# Shaping a helical minibinder against tetracenomycin F2 cyclase

Our starting design was a 73-residue minibinder that laid two helices against its target, tetracenomycin F2 cyclase. Every structure and outcome here reflects a computer prediction of the interface, and none was measured at the bench.

Target sequence: MSRLLVVSRIVPGAQGRVAQIFAESDATELPRLTGVRHRSLYYLHDLCVHLMETVAVDPDAAAEVRDNPLYQQVNERLSAHTSPYLPTWRSPRDAVAGCFYSWDAAELPVPRRIC

Starting binder: QENKEEIKQRVRNKYFQKMIYLTALLAIIQEAEEAERHGHHNHHLRERAEKAEREIEEFEREMEEEIERELAQ

Backbone model:
Amino acid sequence: MSRLLVVSRIVPGAQGRVAQIFAESDATELPRLTGVRHRSLYYLHDLCVHLMETVAVDPDAAAEVRDNPLYQQVNERLSAHTSPYLPTWRSPRDAVAGCFYSWDAAELPVPRRIC
Amino acid sequence: QENKEEIKQRVRNKYFQKMIYLTALLAIIQEAEEAERHGHHNHHLRERAEKAEREIEEFEREMEEEIERELAQ
């Protein structure tokens, strides 16, 4: 499973509207078609951080999602509320935050209580 | 009436919305890059990443072509 953070600019006060757009989209087949298993959105003023955890899908299938009416509707609805964080944005990669440190705690089995 | 820079920014913003659902392509590329940084060379991962990169390059090309069409009007 991969983790991606997409950084954007959000219109102040639009957080509820953006959340509703994704809540409706996430109730459809779109997360399955795009490999998204987790989505969360964070803001600080007009900064928006979009965290996704994804599984690999066929690159051809992922690219062909762009003809899906559900996807087109989400894009249209988002266009009034979010925009590139960088004015120099030219590529999808320009919006992706780079991970420069990560750490996972080791997990140990917790004994089940036998009563 | 929009000036040239405003036209470019409008088309780029339009395409920015479309990139949100290309995350699967970005994840495939990121996975392959991470494996190579750790010395793990997987031919299957590399082939999938190259295909995903071509799809992203096509997206970028489409955006630039649309900008050119809008500027020509």

The first helix made most of the contacts. Its F16 and M19 leaned on target W89, its L26 lay against target L4 and P92, and its Q17 hydrogen-bonded to target T82. The second helix added nonpolar contacts around target W89 and P92, along with salt bridges to target D60, R66 and R93.

We'll compare each candidate with the reference, meaning the best design up to that point. Every swap was made in the binder.

## 1. I20->W

Swapping I20->W in the first helix raised predicted affinity. Isoleucine had touched target F22, whereas tryptophan rested against target H50, Y71 and L78. Its broad ring probably filled this largely aromatic patch more completely. Elsewhere, binder Y21 picked up target V65, and binder R48 met target P59. This candidate became the reference.

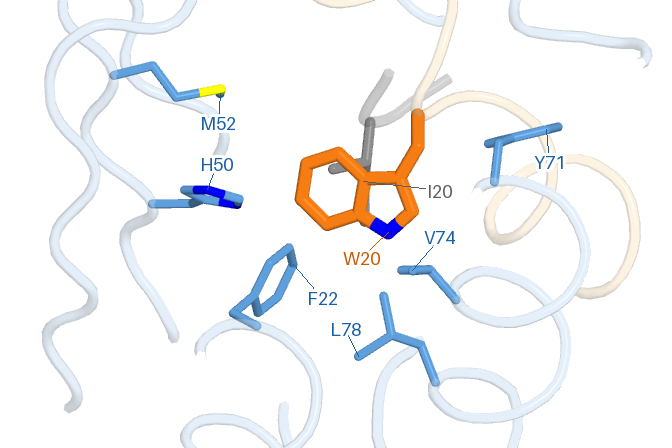
I20->W near target F22, H50, Y71 and L78, with the old side chain gray, the new one orange and target residues blue. The close-ups each come from a single predicted structure, whose polar contacts are dashed; some don't hold up in repeat predictions, and the text doesn't count them.

## 2. K51->M and I56->F

With K51->M and I56->F together in the second helix, predicted affinity fell. Methionine still touched target P59 but gave up lysine's salt bridge to target D60, while phenylalanine met target P92 as isoleucine had. The lost charge pair or the added bulk could have been responsible, and we can't separate them. Neither swap was kept.

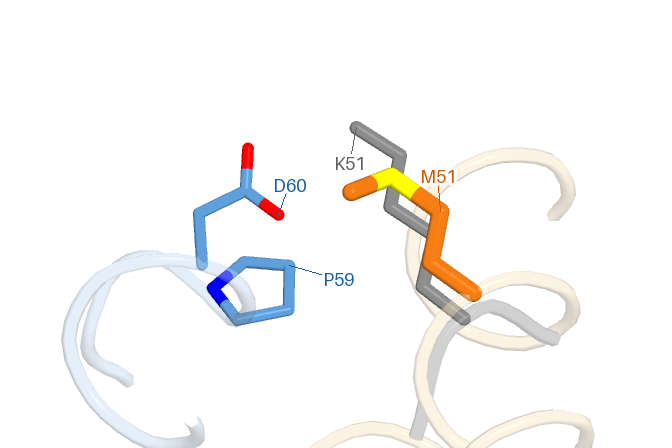
K51->M beside target P59 and D60.

## 3. Q30->R

Q30->R, in the first helix, lowered predicted affinity and was dropped. Arginine preserved glutamine's hydrogen bond to the backbone of target R3, added one to the backbone of target A97, and touched target L4. These contacts don't explain the fall, which reminds us that a busier interface need not be a better one.

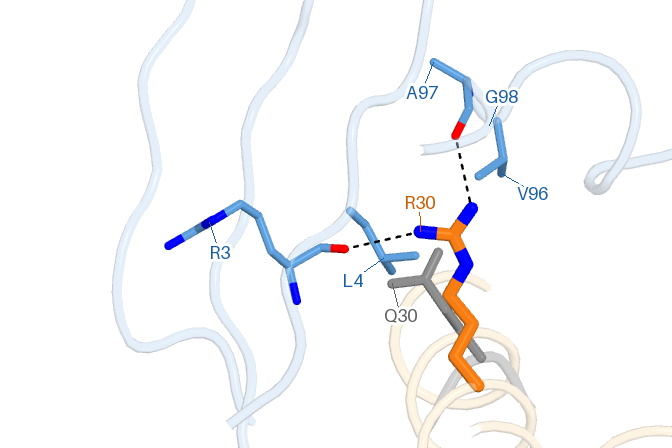
Q30->R with target R3, L4 and A97.

## 4. E53->Q

The swap E53->Q left predicted affinity about level. In the reference, this second-helix glutamate only grazed target R93, and glutamine made a hydrogen bond to the same arginine. The negative charge apparently offered little that a neutral polar group couldn't supply. The reference kept E53.

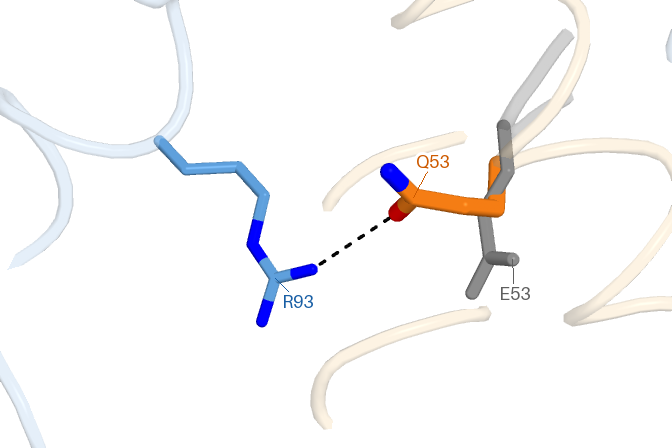
E53->Q next to target R93.

## 5. L26->E

Next came L26->E, and predicted affinity fell sharply. From the first helix, leucine had nestled against target L4, P92 and R93. Glutamate still reached target L4 and formed a salt bridge with R93, but lost P92.

Notice that the salt bridge didn't rescue this candidate. A likely reason is that a charge gives up favorable contact with water when it enters nonpolar surroundings, a cost leucine never pays. L26 stayed.

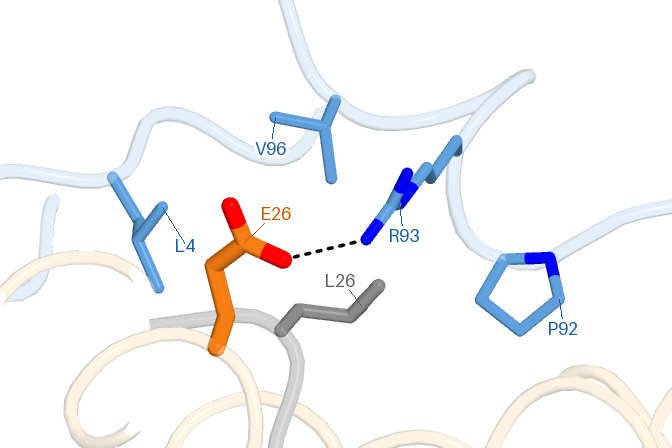
L26->E among target L4, P92, R93 and V96.

## 6. Y21->A

When Y21->A trimmed a first-helix side chain, predicted affinity rose. Tyrosine had touched target A63, V65, R66 and Y71, and alanine retained all but A63. Next door, binder L22 gained contact with target R66. The small methyl group may have let the helix settle more comfortably against the target. The new reference carried W20 and A21.

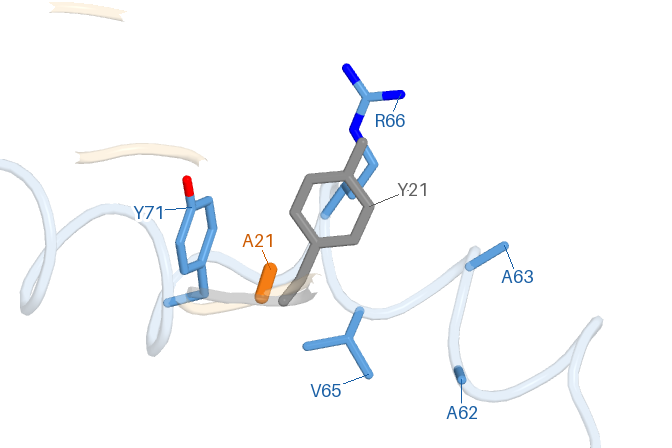
Y21->A facing target A63, V65, R66 and Y71.

## 7. Q17->H

The candidate with Q17->H showed a fall in predicted affinity. Like glutamine, histidine hydrogen-bonded to target T82 and touched target L78 and S79, while the contact with target N75 became a hydrogen bond from the binder's backbone. So much was preserved that the contacts offer no clear explanation. The swap was set aside.

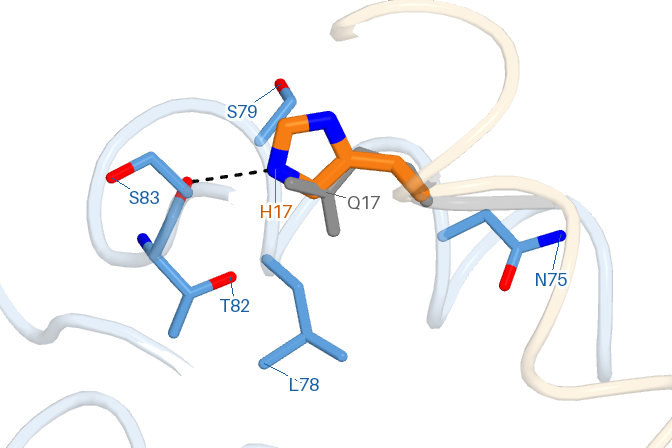
Q17->H alongside target N75, L78, S79 and T82.

## 8. A21->F

A21->F sent predicted affinity steeply down. Phenylalanine kept alanine's partners, target V65, R66 and Y71, and reached target A63, much as tyrosine had. But look along the helix: binder L22 lost target R66, and binder L26 lost target R93 and V96.

Both aromatic residues had now fared worse than alanine, suggesting that a ring here propped neighboring side chains away from the target. A21 remained.

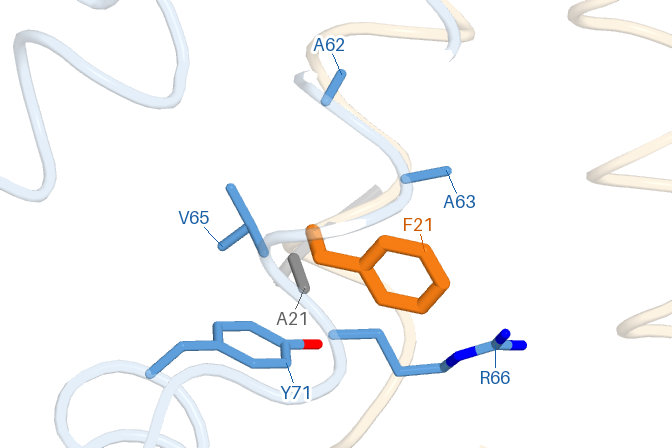
A21->F with target A63, V65, R66 and Y71.

## 9. N13->F and E60->D

Pairing N13->F in the first helix with E60->D in the second brought a rise in predicted affinity. Asparagine had only brushed target P84, whereas phenylalanine lay against target S83. Aspartate, though shorter than glutamate, held the same contact and hydrogen bond with target S91.

The ring may have covered more surface, or the shorter acid may have been easier to hold in place. Neither was tested alone, so the credit belongs to the pair. Both joined W20 and A21 in the reference.

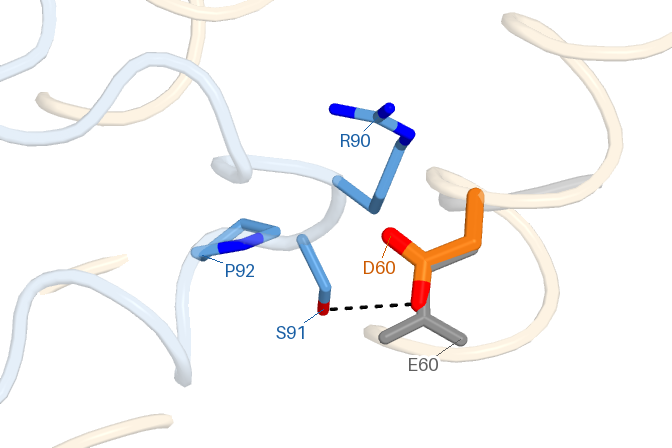
E60->D near target R90, S91 and P92.

## 10. E62->R

Reversing a second-helix charge with E62->R hardly moved predicted affinity. A salt bridge to target R66 gave way to neighboring positive charges, and binder F59 lost its contact with that arginine. New contacts elsewhere, including a hydrogen bond from binder T23 to target Y71, may have compensated, or the bridge may have been worth little. The reference was unchanged.

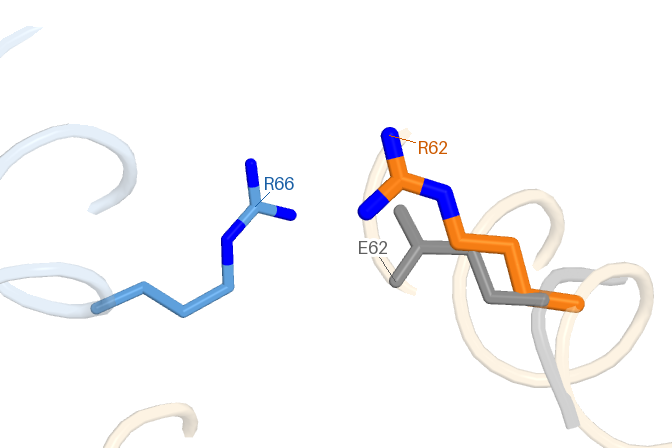
E62->R beside target R66.

## 11. I29->V

After I29->V in the first helix, predicted affinity held roughly steady. Isoleucine had rested on target R93, and the shorter valine found no lasting partner. That contact therefore seemed to contribute little. The swap wasn't carried forward.

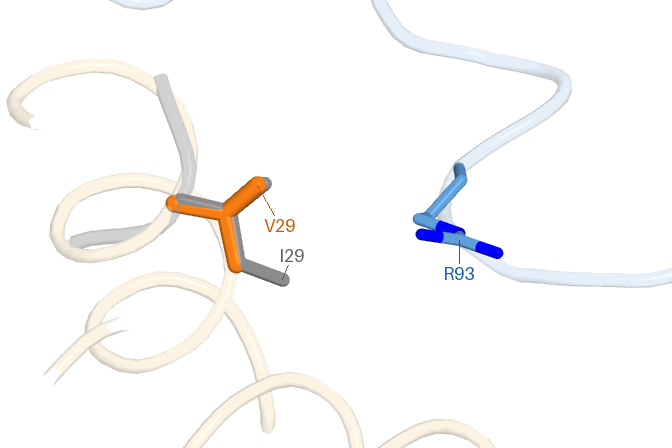
I29->V shown with target R93.

## 12. Q17->N

Q17->N made no appreciable difference to predicted affinity. Asparagine kept the contact with target S79 and the hydrogen bond to the backbone of target T82, and also bonded to that threonine's side chain. The shorter amide appeared able to do the same job. Q17 stayed in the reference.

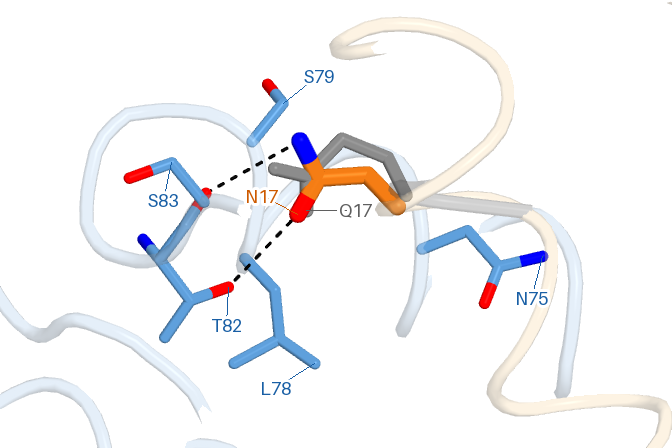
Q17->N near target S79, T82 and S83.

## 13. Q17->H and M19->S

Combining Q17->H with M19->S left predicted affinity about where it was. Histidine retained target S79 and T82 as partners and added N75 and L78. Further along the first helix, serine kept methionine's contact with target P92 but lost target W89 and A95.

Recall that histidine alone had lowered predicted affinity. That was against an earlier reference, however, so we can't conclude that serine rescued it. Neither swap was adopted.

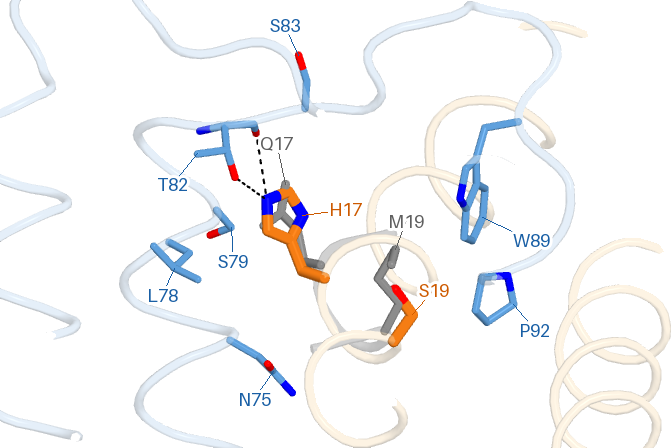
Q17->H and M19->S with target N75, L78, S79, T82, W89 and P92.

## 14. A21->S

With A21->S, predicted affinity was essentially unchanged. Serine touched target R66 and Y71 just as alanine had. Set beside the tyrosine and phenylalanine results, this suggested that small size mattered more here than polarity. The reference retained alanine.

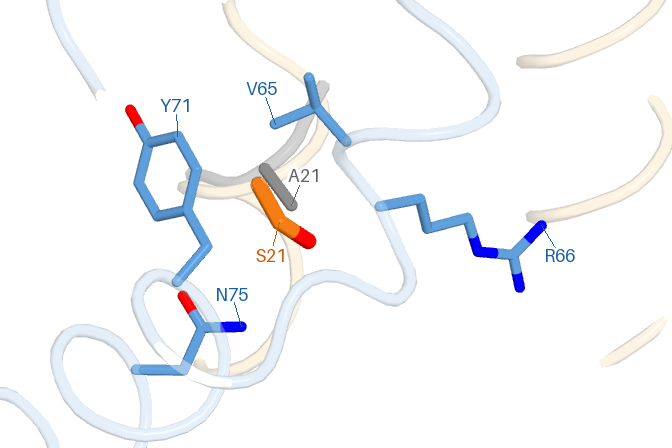
A21->S facing target V65, R66 and Y71.

## 15. F16->M

F16->M, in the first helix, produced a fall in predicted affinity. Both side chains touched target S83, P84 and W89, so the partners alone don't account for it. Plausibly, a flat, rigid ring suited the proline and tryptophan surfaces better than a flexible chain did. F16 was kept.

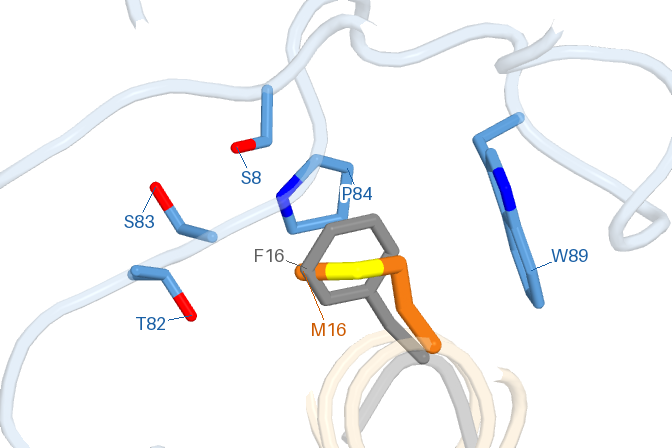
F16->M among target S83, P84 and W89.

## 16. T23->M

For T23->M, predicted affinity came out much the same. This first-helix threonine had touched target M52, and methionine extended to target V6 as well. There seemed to be room for a longer side chain against these strands, but little reward for it. The reference kept T23.

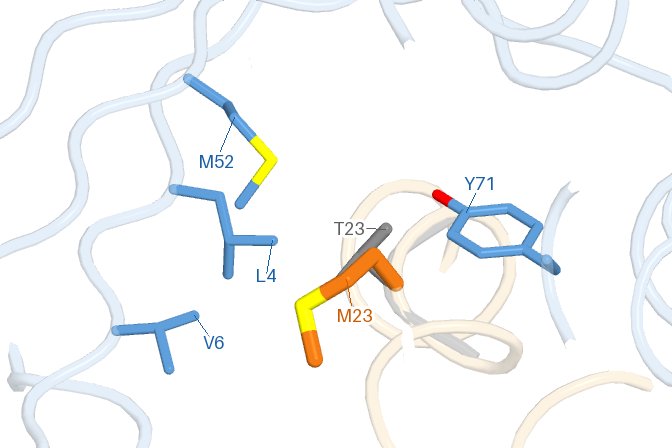
T23->M near target L4, V6, M52 and Y71.

## 17. R48->K

R48->K, in the second helix, brought no clear rise or fall in predicted affinity. Lysine maintained the contact with target P59 but lost arginine's hydrogen bond to the backbone of target V57, so that bond looked dispensable. The swap was left out.

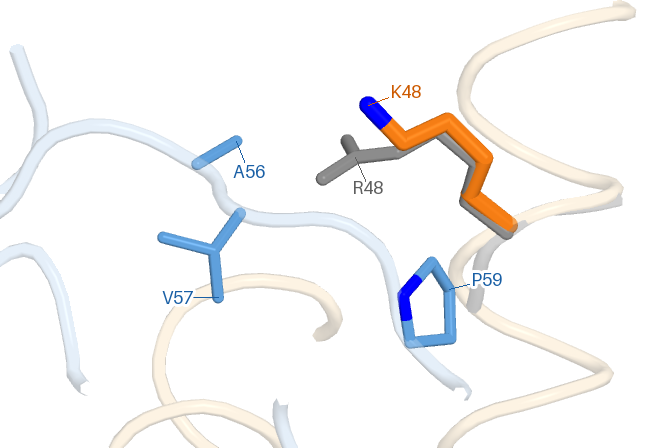
R48->K beside target A56, V57 and P59.

## What the predictions favored

The best design was candidate 9, carrying N13->F, I20->W, Y21->A and E60->D. Its predicted affinity stood far above that of the start, and its interface was modelled with confidence.

Final binder: QENKEEIKQRVRFKYFQKMWALTALLAIIQEAEEAERHGHHNHHLRERAEKAEREIEEFDREMEEEIERELAQ

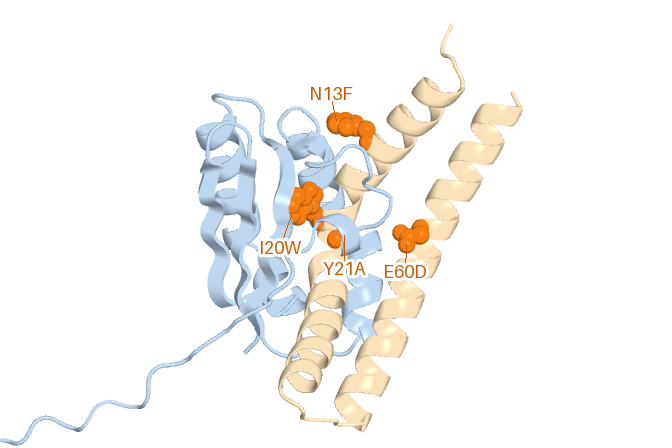
The whole final complex, with the target pale blue, the binder pale orange and the side chains that differ from the start as orange spheres.

So what did this target want? The predictions favored a first helix with large and small side chains in particular places: an aromatic ring at binder position 16 against target P84 and W89, tryptophan at 20 against target H50, Y71 and L78, and a nonpolar leucine at 26 against target L4 and P92. At binder position 21, facing target R66 and Y71, they favored something as small as alanine or serine.

Around that core, either amide served at binder position 17 to hydrogen-bond with target T82, and binder F13 and D60 were favored as a pair. Binder positions 23, 29, 48, 53 and 62 each tolerated the swap tried there.

The predictions argued against methionine at binder position 16, histidine alone at 17, arginine at 30, and methionine at 51 combined with phenylalanine at 56. Above all, they favored keeping bulky rings out of position 21 and a negative charge out of position 26.